A nanobody against a MarR family transcriptional regulator

A methionine on a strand of the target, its flexible nonpolar side chain next in sequence to a pair of arginines, marks the site considered here. The target is a MarR family transcriptional regulator from candidate-phyla bacteria, possibly just one domain of it, and the binder is a 123-residue nanobody. All structures here are computed, and every outcome is a computational prediction, not a measurement.

Target sequence: MDAPYQLIGQFLREHPDVFCVDCLAKAIEASPSQVSMATQRLLAGEAAFAARLDICSRCARRRMVIRAAA

Starting nanobody: QVQLQESGGGLVQAGSSLRLACAATGSIRLILAMGWYRQAPGKQRGMVAIIYVDGSTDYADSVKGRFTISRDNAKNTVYLQMNSLKPEDTATYYCHAVIVLADSRSGWGDFYWGQGTQVTVSS

The predicted pose of the binder on its target:
């Protein structure tokens, strides 16, 4: 049930780049809906993750992106 | 510096519709995401719908086809149109947003919650 939450958190900590929800979904092979829920949990519950408008490191589109804070 | 104000909740019969609104006010440069969560007594808070800065949307499976999220960018307001309401939709509905403040130097957003509005659906 919380596998996407843990996988996304781990992925972001291991990859010091910025990713949009859609590319996170592709990276962990989950649906965009599952990833949307998980990323909002990460952003709301932990100061270790952050979001902004930027170029996604994977798709190169300008969207909301997420990264692990160092 | 930022306030989220929900409105539109109430008590309705099953099968009815309601429209929730959430207005964001304050020192806002950019809204990265806005959406709705809900929590019924004794249950975990769960995402209902979210709309992102690029206009894309996501919904919880339990509301797909019945609920629609939309946004008025000129008013920094998000709406949730809730059709075909069921008793299991009964909950406190919280507006949620990820917002970049007007004076932000980093461009990183912070998260914000509204105070909640009650939706009760009787059978």
């Amino acid at each position: 049930m919380d596998a996407p939450y843990q996988l996304i958190g781990q992925f972001l900590r291991e990859h010091p780049d910025v990713f949009c929800v859609d590319c996170l979904a592709k990276a962990i092979e989950a649906s965009p809906s599952q990833v949307s829920m998980a990323t909002q949990r990460l952003l709301a519950g932990e100061a270790a993750f952050a979001a902004r408008l930027d170029i996604c490191s994977r798709c190169a589109r300008r969207r909301m992106v997420i990264r692990a804070a160092a | 510096q930022v306030q989220l104000q929900e409105s539109g909740g109430g008590l309705v019969q099953a099968g009815s519709s309601l429209r929730l609104a959430c207005a964001a006010t304050g020192s806002i440069r950019l809204i990265l995401a806005m959406g709705w969560y809900r929590q019924a007594p004794g249950k975990q808070r769960g995402m209902v719908a979210i709309i992102y800065v690029d206009g894309s949307t996501d919904y919880a499976d339990s509301v797909k086809g019945r609920f629609t999220i939309s946004r008025d960018n000129a008013k920094n307001t998000v709406y949730l149109q809730m059709n075909s309401l069921k008793p299991e939709d009964t909950a406190t509905y919280y507006c949620h947003a990820v917002i970049v403040l007007a004076d932000s130097r980093s461009g990183w957003g912070d998260f914000y919650w509204g105070q909640g509005t009650q939706v009760t659906v009787s059978s």

Residues are numbered sequentially along each chain, not by an antibody scheme. The methionine is the target's Met64, and the site spans both strands and helices. Initially, the nanobody's CDR1 lies against the strands, while CDR2 and CDR3 reach both parts. Each candidate carries mutations in the nanobody and is compared with the incumbent, the best design so far.

1. D58H replaces a CDR2 aspartate that packs against the target's Pro32, Ser33 and Ser36 and hydrogen-bonds to Ser36. The candidate ranks higher and becomes the incumbent. His58 gives up the serine contacts and rests on the target's Val21 and Pro32. A ring probably suits these nonpolar side chains better than a carboxylate does, and removing a negative charge near the target's Asp22 may also contribute.

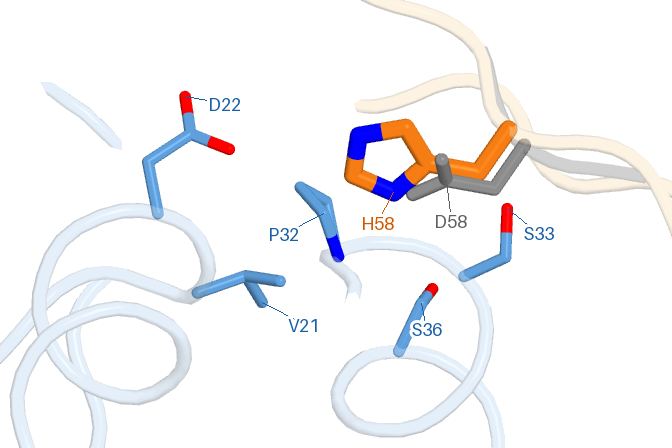
D58H beside the target's Val21, Asp22, Pro32, Ser33 and Ser36, with the old side chain gray, the new one orange and target residues blue. Each close-up shows one of several predicted models, with close polar atoms joined by dashes; a bond that most other predictions lack is treated as absent in the text.

2. I50S/V53F/F111Y alters Ile50 and Val53 of CDR2, which touch the target's Gln40 and Met64 respectively, and Phe111 of CDR3, which lies on its Gln40, Leu43 and Ala44. The calculation disfavors the combination. Ser50 only grazes the target, Phe53 trades Met64 for the target's Leu53, and Tyr111 no longer packs on Gln40. The binder's Tyr52 gains a hydrogen bond to Gln40, but His58 leaves Val21. Lost packing may outweigh the new bond, though no single mutation can be blamed.

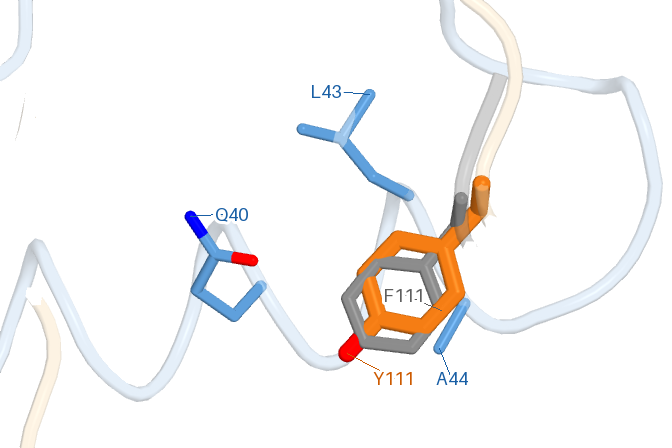
F111Y with the target's Gln40, Leu43 and Ala44.

3. H58Y puts a larger ring in place of the histidine resting on the target's Val21 and Pro32. The change is predicted to be neutral, and His58 stays. Tyr58 keeps Pro32 and exchanges the Val21 contact for a hydrogen bond to the target's Asp22. Either polar ring appears able to cover the proline.

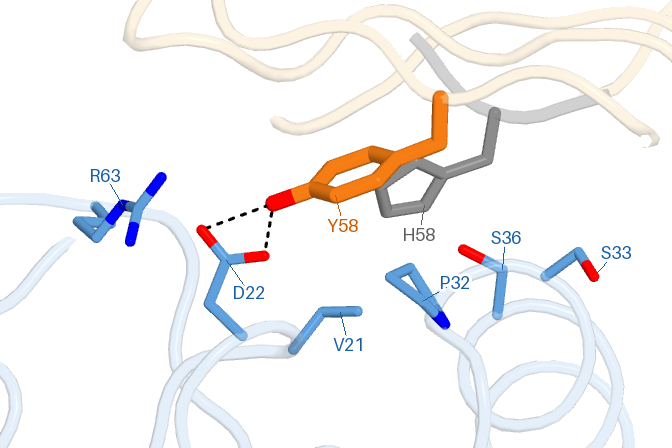
H58Y among the target's Val21, Asp22, Pro32, Ser33, Ser36 and Arg63.

4. Y52T/H58N/W108Y changes His58 along with Tyr52 of CDR2, which packs on the target's Val21 and Met64 and hydrogen-bonds to its Ser36, and Trp108 of CDR3, which covers its Ala50, Ala51, Arg52 and Arg67. This candidate ranks far lower. No reliable binding mode emerges, so new contacts cannot be described. Each replacement is smaller than the original, and too much contact surface may vanish at once.

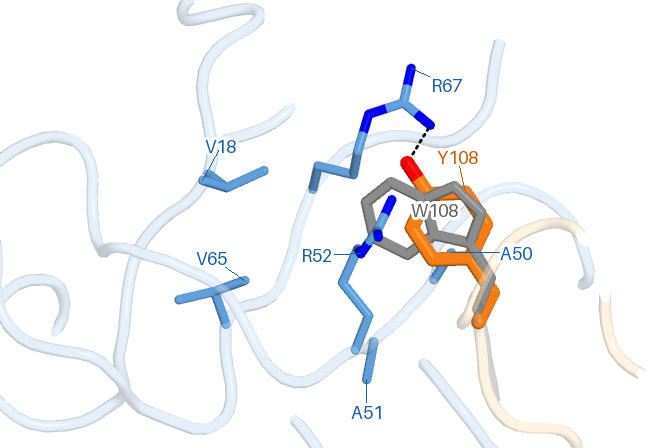
W108Y with the target's Ala50, Ala51, Arg52 and Arg67.

5. V53L/H58Y/W108E affects the binder's Val53 on the target's Met64, His58 on Val21 and Pro32, and Trp108 on the patch of alanines and arginines. The set is expected to reduce affinity greatly. The calculation cannot place the nanobody with confidence. Since H58Y is tolerated alone, suspicion falls on the other mutations or on their combination.

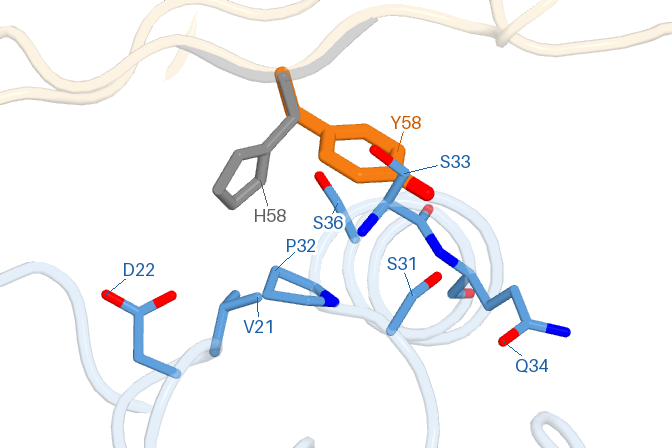
H58Y, superposed on the incumbent's pose, near the target's Val21, Asp22, Pro32, Ser33 and Ser36.

6. L32M exchanges a CDR1 leucine that nestles against the target's Ala51, Arg52, Leu53 and Met64. The mutation is predicted to be strongly deleterious. The model yields no dependable complex. Methionine is similarly nonpolar but longer and unbranched, which suggests that this spot selects for shape as well as hydrophobicity.

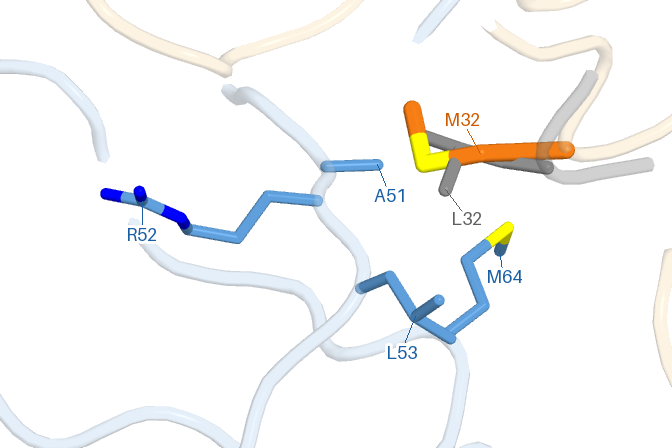
L32M with the target's Ala51, Arg52, Leu53 and Met64.

7. L32I/G109K/F111L changes the same leucine, the Phe111 that lies on the target's Gln40, Leu43 and Ala44, and Gly109 of CDR3, whose backbone hydrogen-bonds to that of the target's Ala51. The calculation strongly disfavors this candidate. Its position on the target is uncertain. Isoleucine branches nearer the backbone than leucine, and a lysine could crowd the close approach of the main chains, but these effects cannot be separated.

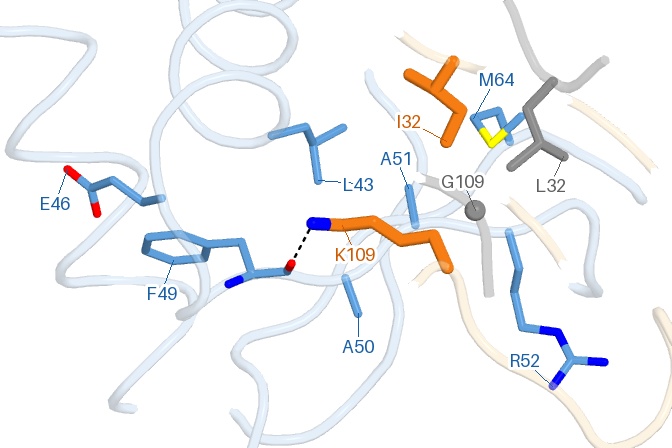
G109K and L32I near the target's Leu43, Ala50, Ala51, Arg52 and Met64.

8. I50L/Y59F/V98L modifies Ile50, which packs on the target's Gln40, and two marginal residues: Tyr59 of CDR2 brushes the target's Ser33, and Val98 of CDR3 brushes its Gln40, Leu43 and Ala51. Together the mutations are expected to hurt. Leu50 still meets Gln40, Phe59 makes a backbone hydrogen bond to Ser33, and Leu98 remains marginal. These contacts do not explain the decline.

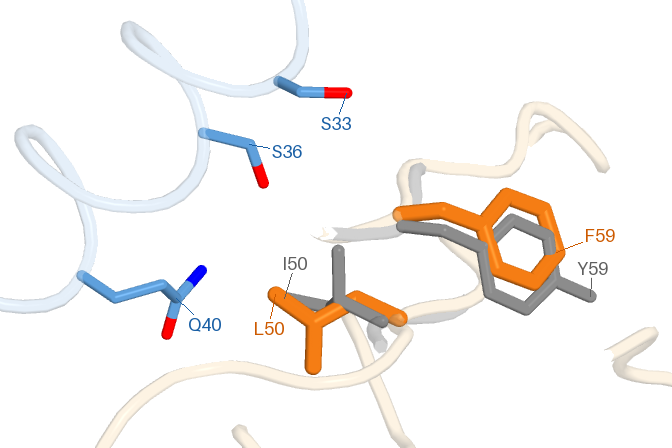
I50L and Y59F with the target's Ser33, Ser36 and Gln40.

9. L32E places a carboxylate where the binder's leucine meets the target's Ala51, Arg52, Leu53 and Met64. The candidate falls far below the incumbent in rank. No credible arrangement of the complex is found. Despite the nearby arginine, the spot is largely nonpolar, and glutamate would probably lose leucine's fit while paying to shed its water.

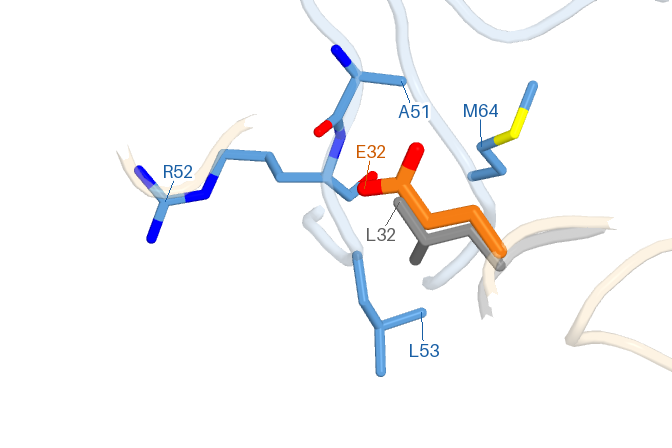
L32E, superposed on the incumbent's pose, with the target's Ala51, Arg52, Leu53 and Met64.

10. V53A trims the CDR2 valine that touches the target's Met64. Affinity is expected to fall. Ala53 makes no lasting contact, and although the binder's Val98 now packs on Met64, His58 loses the target's Val21. A lone methyl group seems too short to reach the methionine.

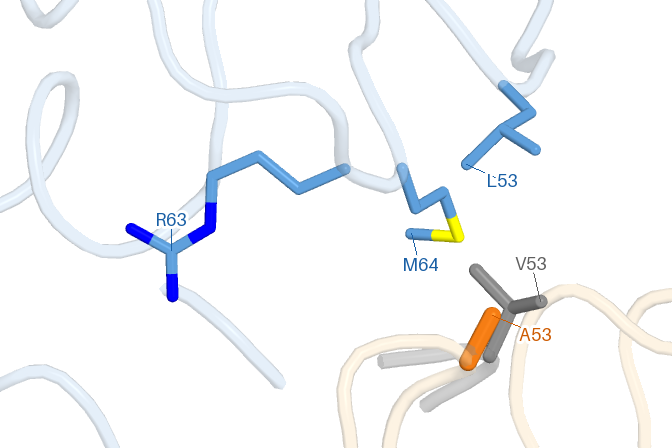
V53A with the target's Leu53, Arg63 and Met64.

11. G107T adds a side chain to a CDR3 glycine that only skims the target's Ala51 and Arg52. The ranking is essentially unchanged, and Gly107 is retained. Thr107 hydrogen-bonds to Arg52, but such a bond at the edge of an interface may do little more than replace one to water.

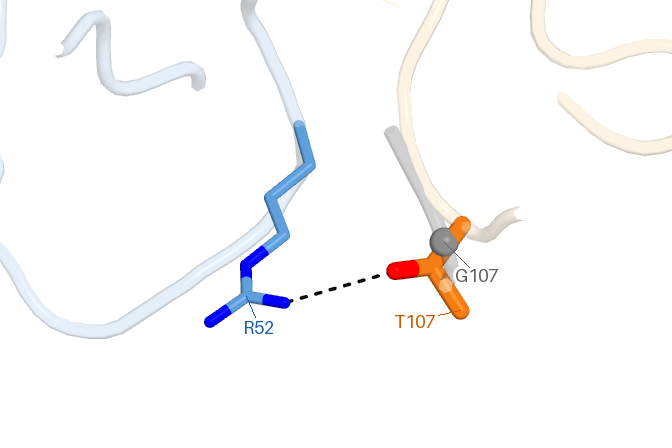
G107T beside the target's Arg52.

12. D54Q/S56D/F111Q alters Asp54 of CDR2, which forms a salt bridge with the target's Arg63, the nearby Ser56, which hardly touches that arginine, and Phe111, on the target's Gln40, Leu43 and Ala44. The calculation favors this candidate, which becomes the incumbent. Asp56 takes over the salt bridge, despite lying near the like charge of the target's Asp22, while Gln54 packs on Arg63 and hydrogen-bonds to the backbone of Met64. Gln111 still packs on Leu43 and Ala44 and adds hydrogen bonds to the backbone of Gln40 and Leu43. His58 loses Val21. The gain plausibly comes from adding main-chain bonds while preserving the charge pair, but the credit belongs to the set.

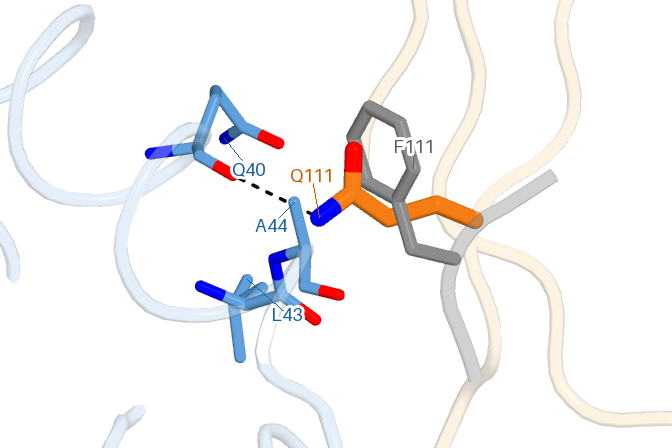
F111Q with the target's Gln40, Leu43 and Ala44.

13. L32F/Y52F/G109L enlarges Leu32 on the target's strands, removes the hydroxyl from the Tyr52 that bonds to the target's Ser36, and adds bulk at Gly109, the backbone partner of its Ala51. A large loss of affinity is predicted. The nanobody has no well-defined placement. Crowding and the missing hydroxyl are both possible causes, although the change at Leu32 might suffice, given the earlier single mutations there.

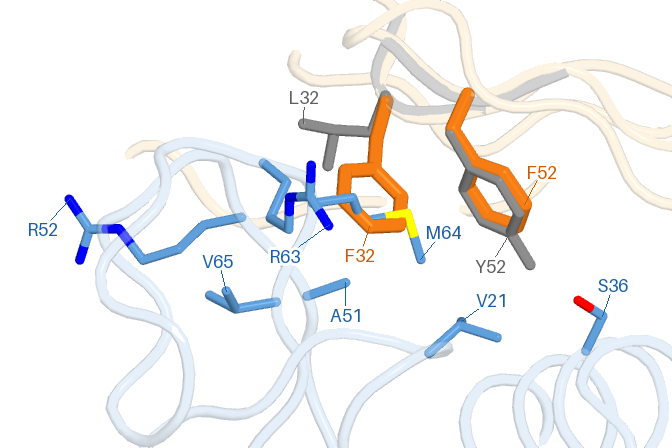
L32F and Y52F, superposed on the incumbent's pose, near the target's Val21, Ser36, Ala51, Arg52 and Met64.

14. Y52A removes the binder's ring that spans the target's Val21 and Met64, along with its hydrogen bond to Ser36. The mutation is expected to hurt severely. No trustworthy complex remains. The tyrosine probably anchors CDR2 by linking the helical and strand parts of the site, though the contributions of ring and hydroxyl are not resolved.

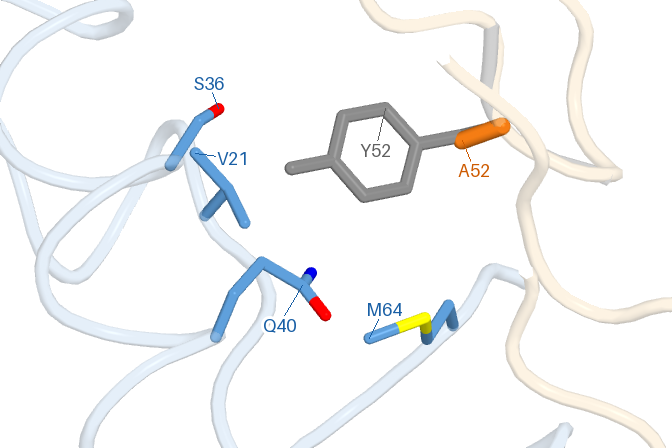
Y52A, superposed on the incumbent's pose, with the target's Val21, Ser36, Gln40 and Met64.

15. W108E replaces the CDR3 tryptophan lying across the target's Ala50, Ala51, Arg52 and Arg67. The change is predicted to be beneficial and is carried forward. Glu108 still packs on the alanines and forms salt bridges with both arginines, so complementary charge appears to serve better here than a broad ring. The binder's Gln111 also trades its bond to the Leu43 backbone for a further one to Gln40. The same mutation is present in candidate 5, whose poor rank thus probably reflects the accompanying mutations or the earlier background.

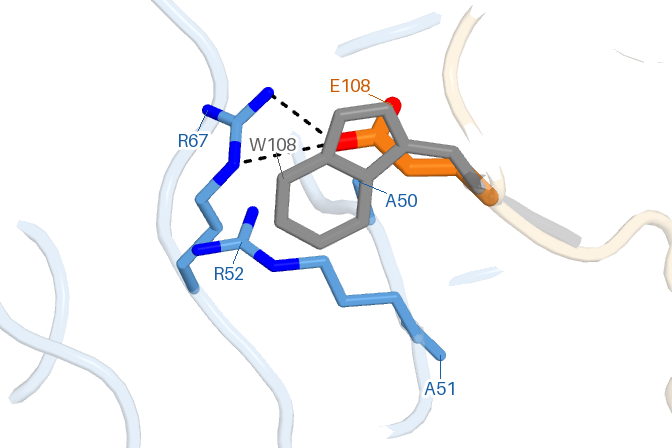
W108E with the target's Ala50, Ala51, Arg52 and Arg67.

16. V53I lengthens the binder's valine against the target's Met64 by one carbon. The calculation shows no clear preference, so Val53 stays. Ile53 keeps Met64 and reaches the target's Leu53, while the binder's Glu108 loses its packing on Ala51. Valine seems already large enough for this contact.

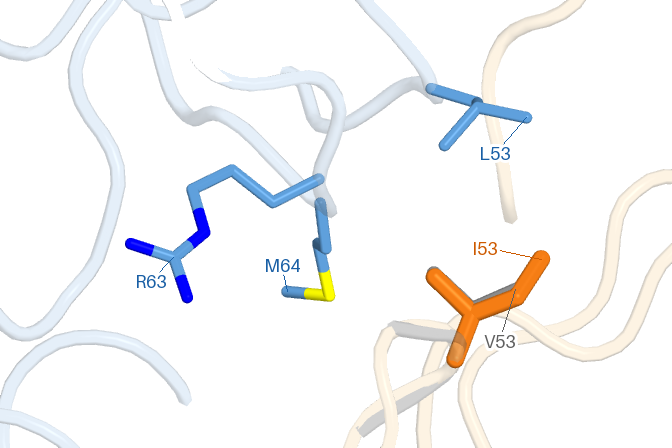
V53I with the target's Leu53, Arg63 and Met64.

The best design is candidate 15, which carries D54Q/S56D/D58H/W108E/F111Q. It ranks far above the starting nanobody, and its interface is modelled with confidence. In that model, His58 packs on the target's Pro32 and hydrogen-bonds to its Asp22.

Final nanobody: QVQLQESGGGLVQAGSSLRLACAATGSIRLILAMGWYRQAPGKQRGMVAIIYVQGDTHYADSVKGRFTISRDNAKNTVYLQMNSLKPEDTATYYCHAVIVLADSRSGEGDQYWGQGTQVTVSS

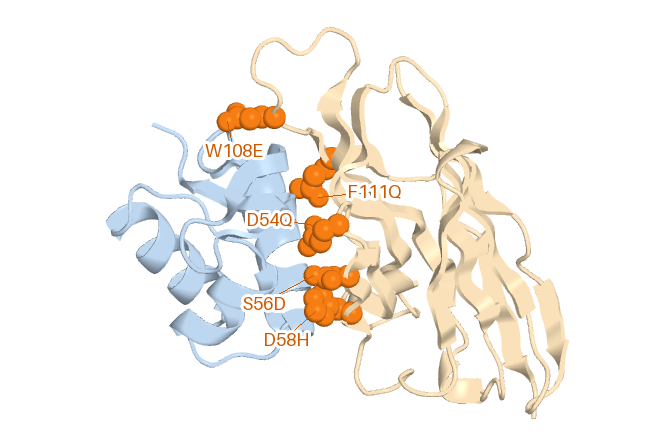
The whole final complex, with the target pale blue, the binder pale orange and the side chains that differ from the start as orange spheres.

For this target, the predictions favor closely fitted packing around its Met64. In the binder, that means leucine at 32, tyrosine at 52 with its reach to the target's Val21 and Ser36, and valine or isoleucine at 53. Histidine or tyrosine at binder position 58 suits the target's Pro32. Glycine at 109 preserves the backbone bond to the target's Ala51, though it is never varied alone.

Around this core, the predictions favor polar partners: glutamate at binder position 108 for the target's Arg52 and Arg67 and, as a set, aspartate at 56 for its Arg63 with glutamines at 54 and 111 to engage its main chain. They argue against replacing the binder's Leu32, even conservatively, against cutting its Tyr52 or Val53 back to alanine, and against assuming that an extra hydrogen bond at the rim will improve a design.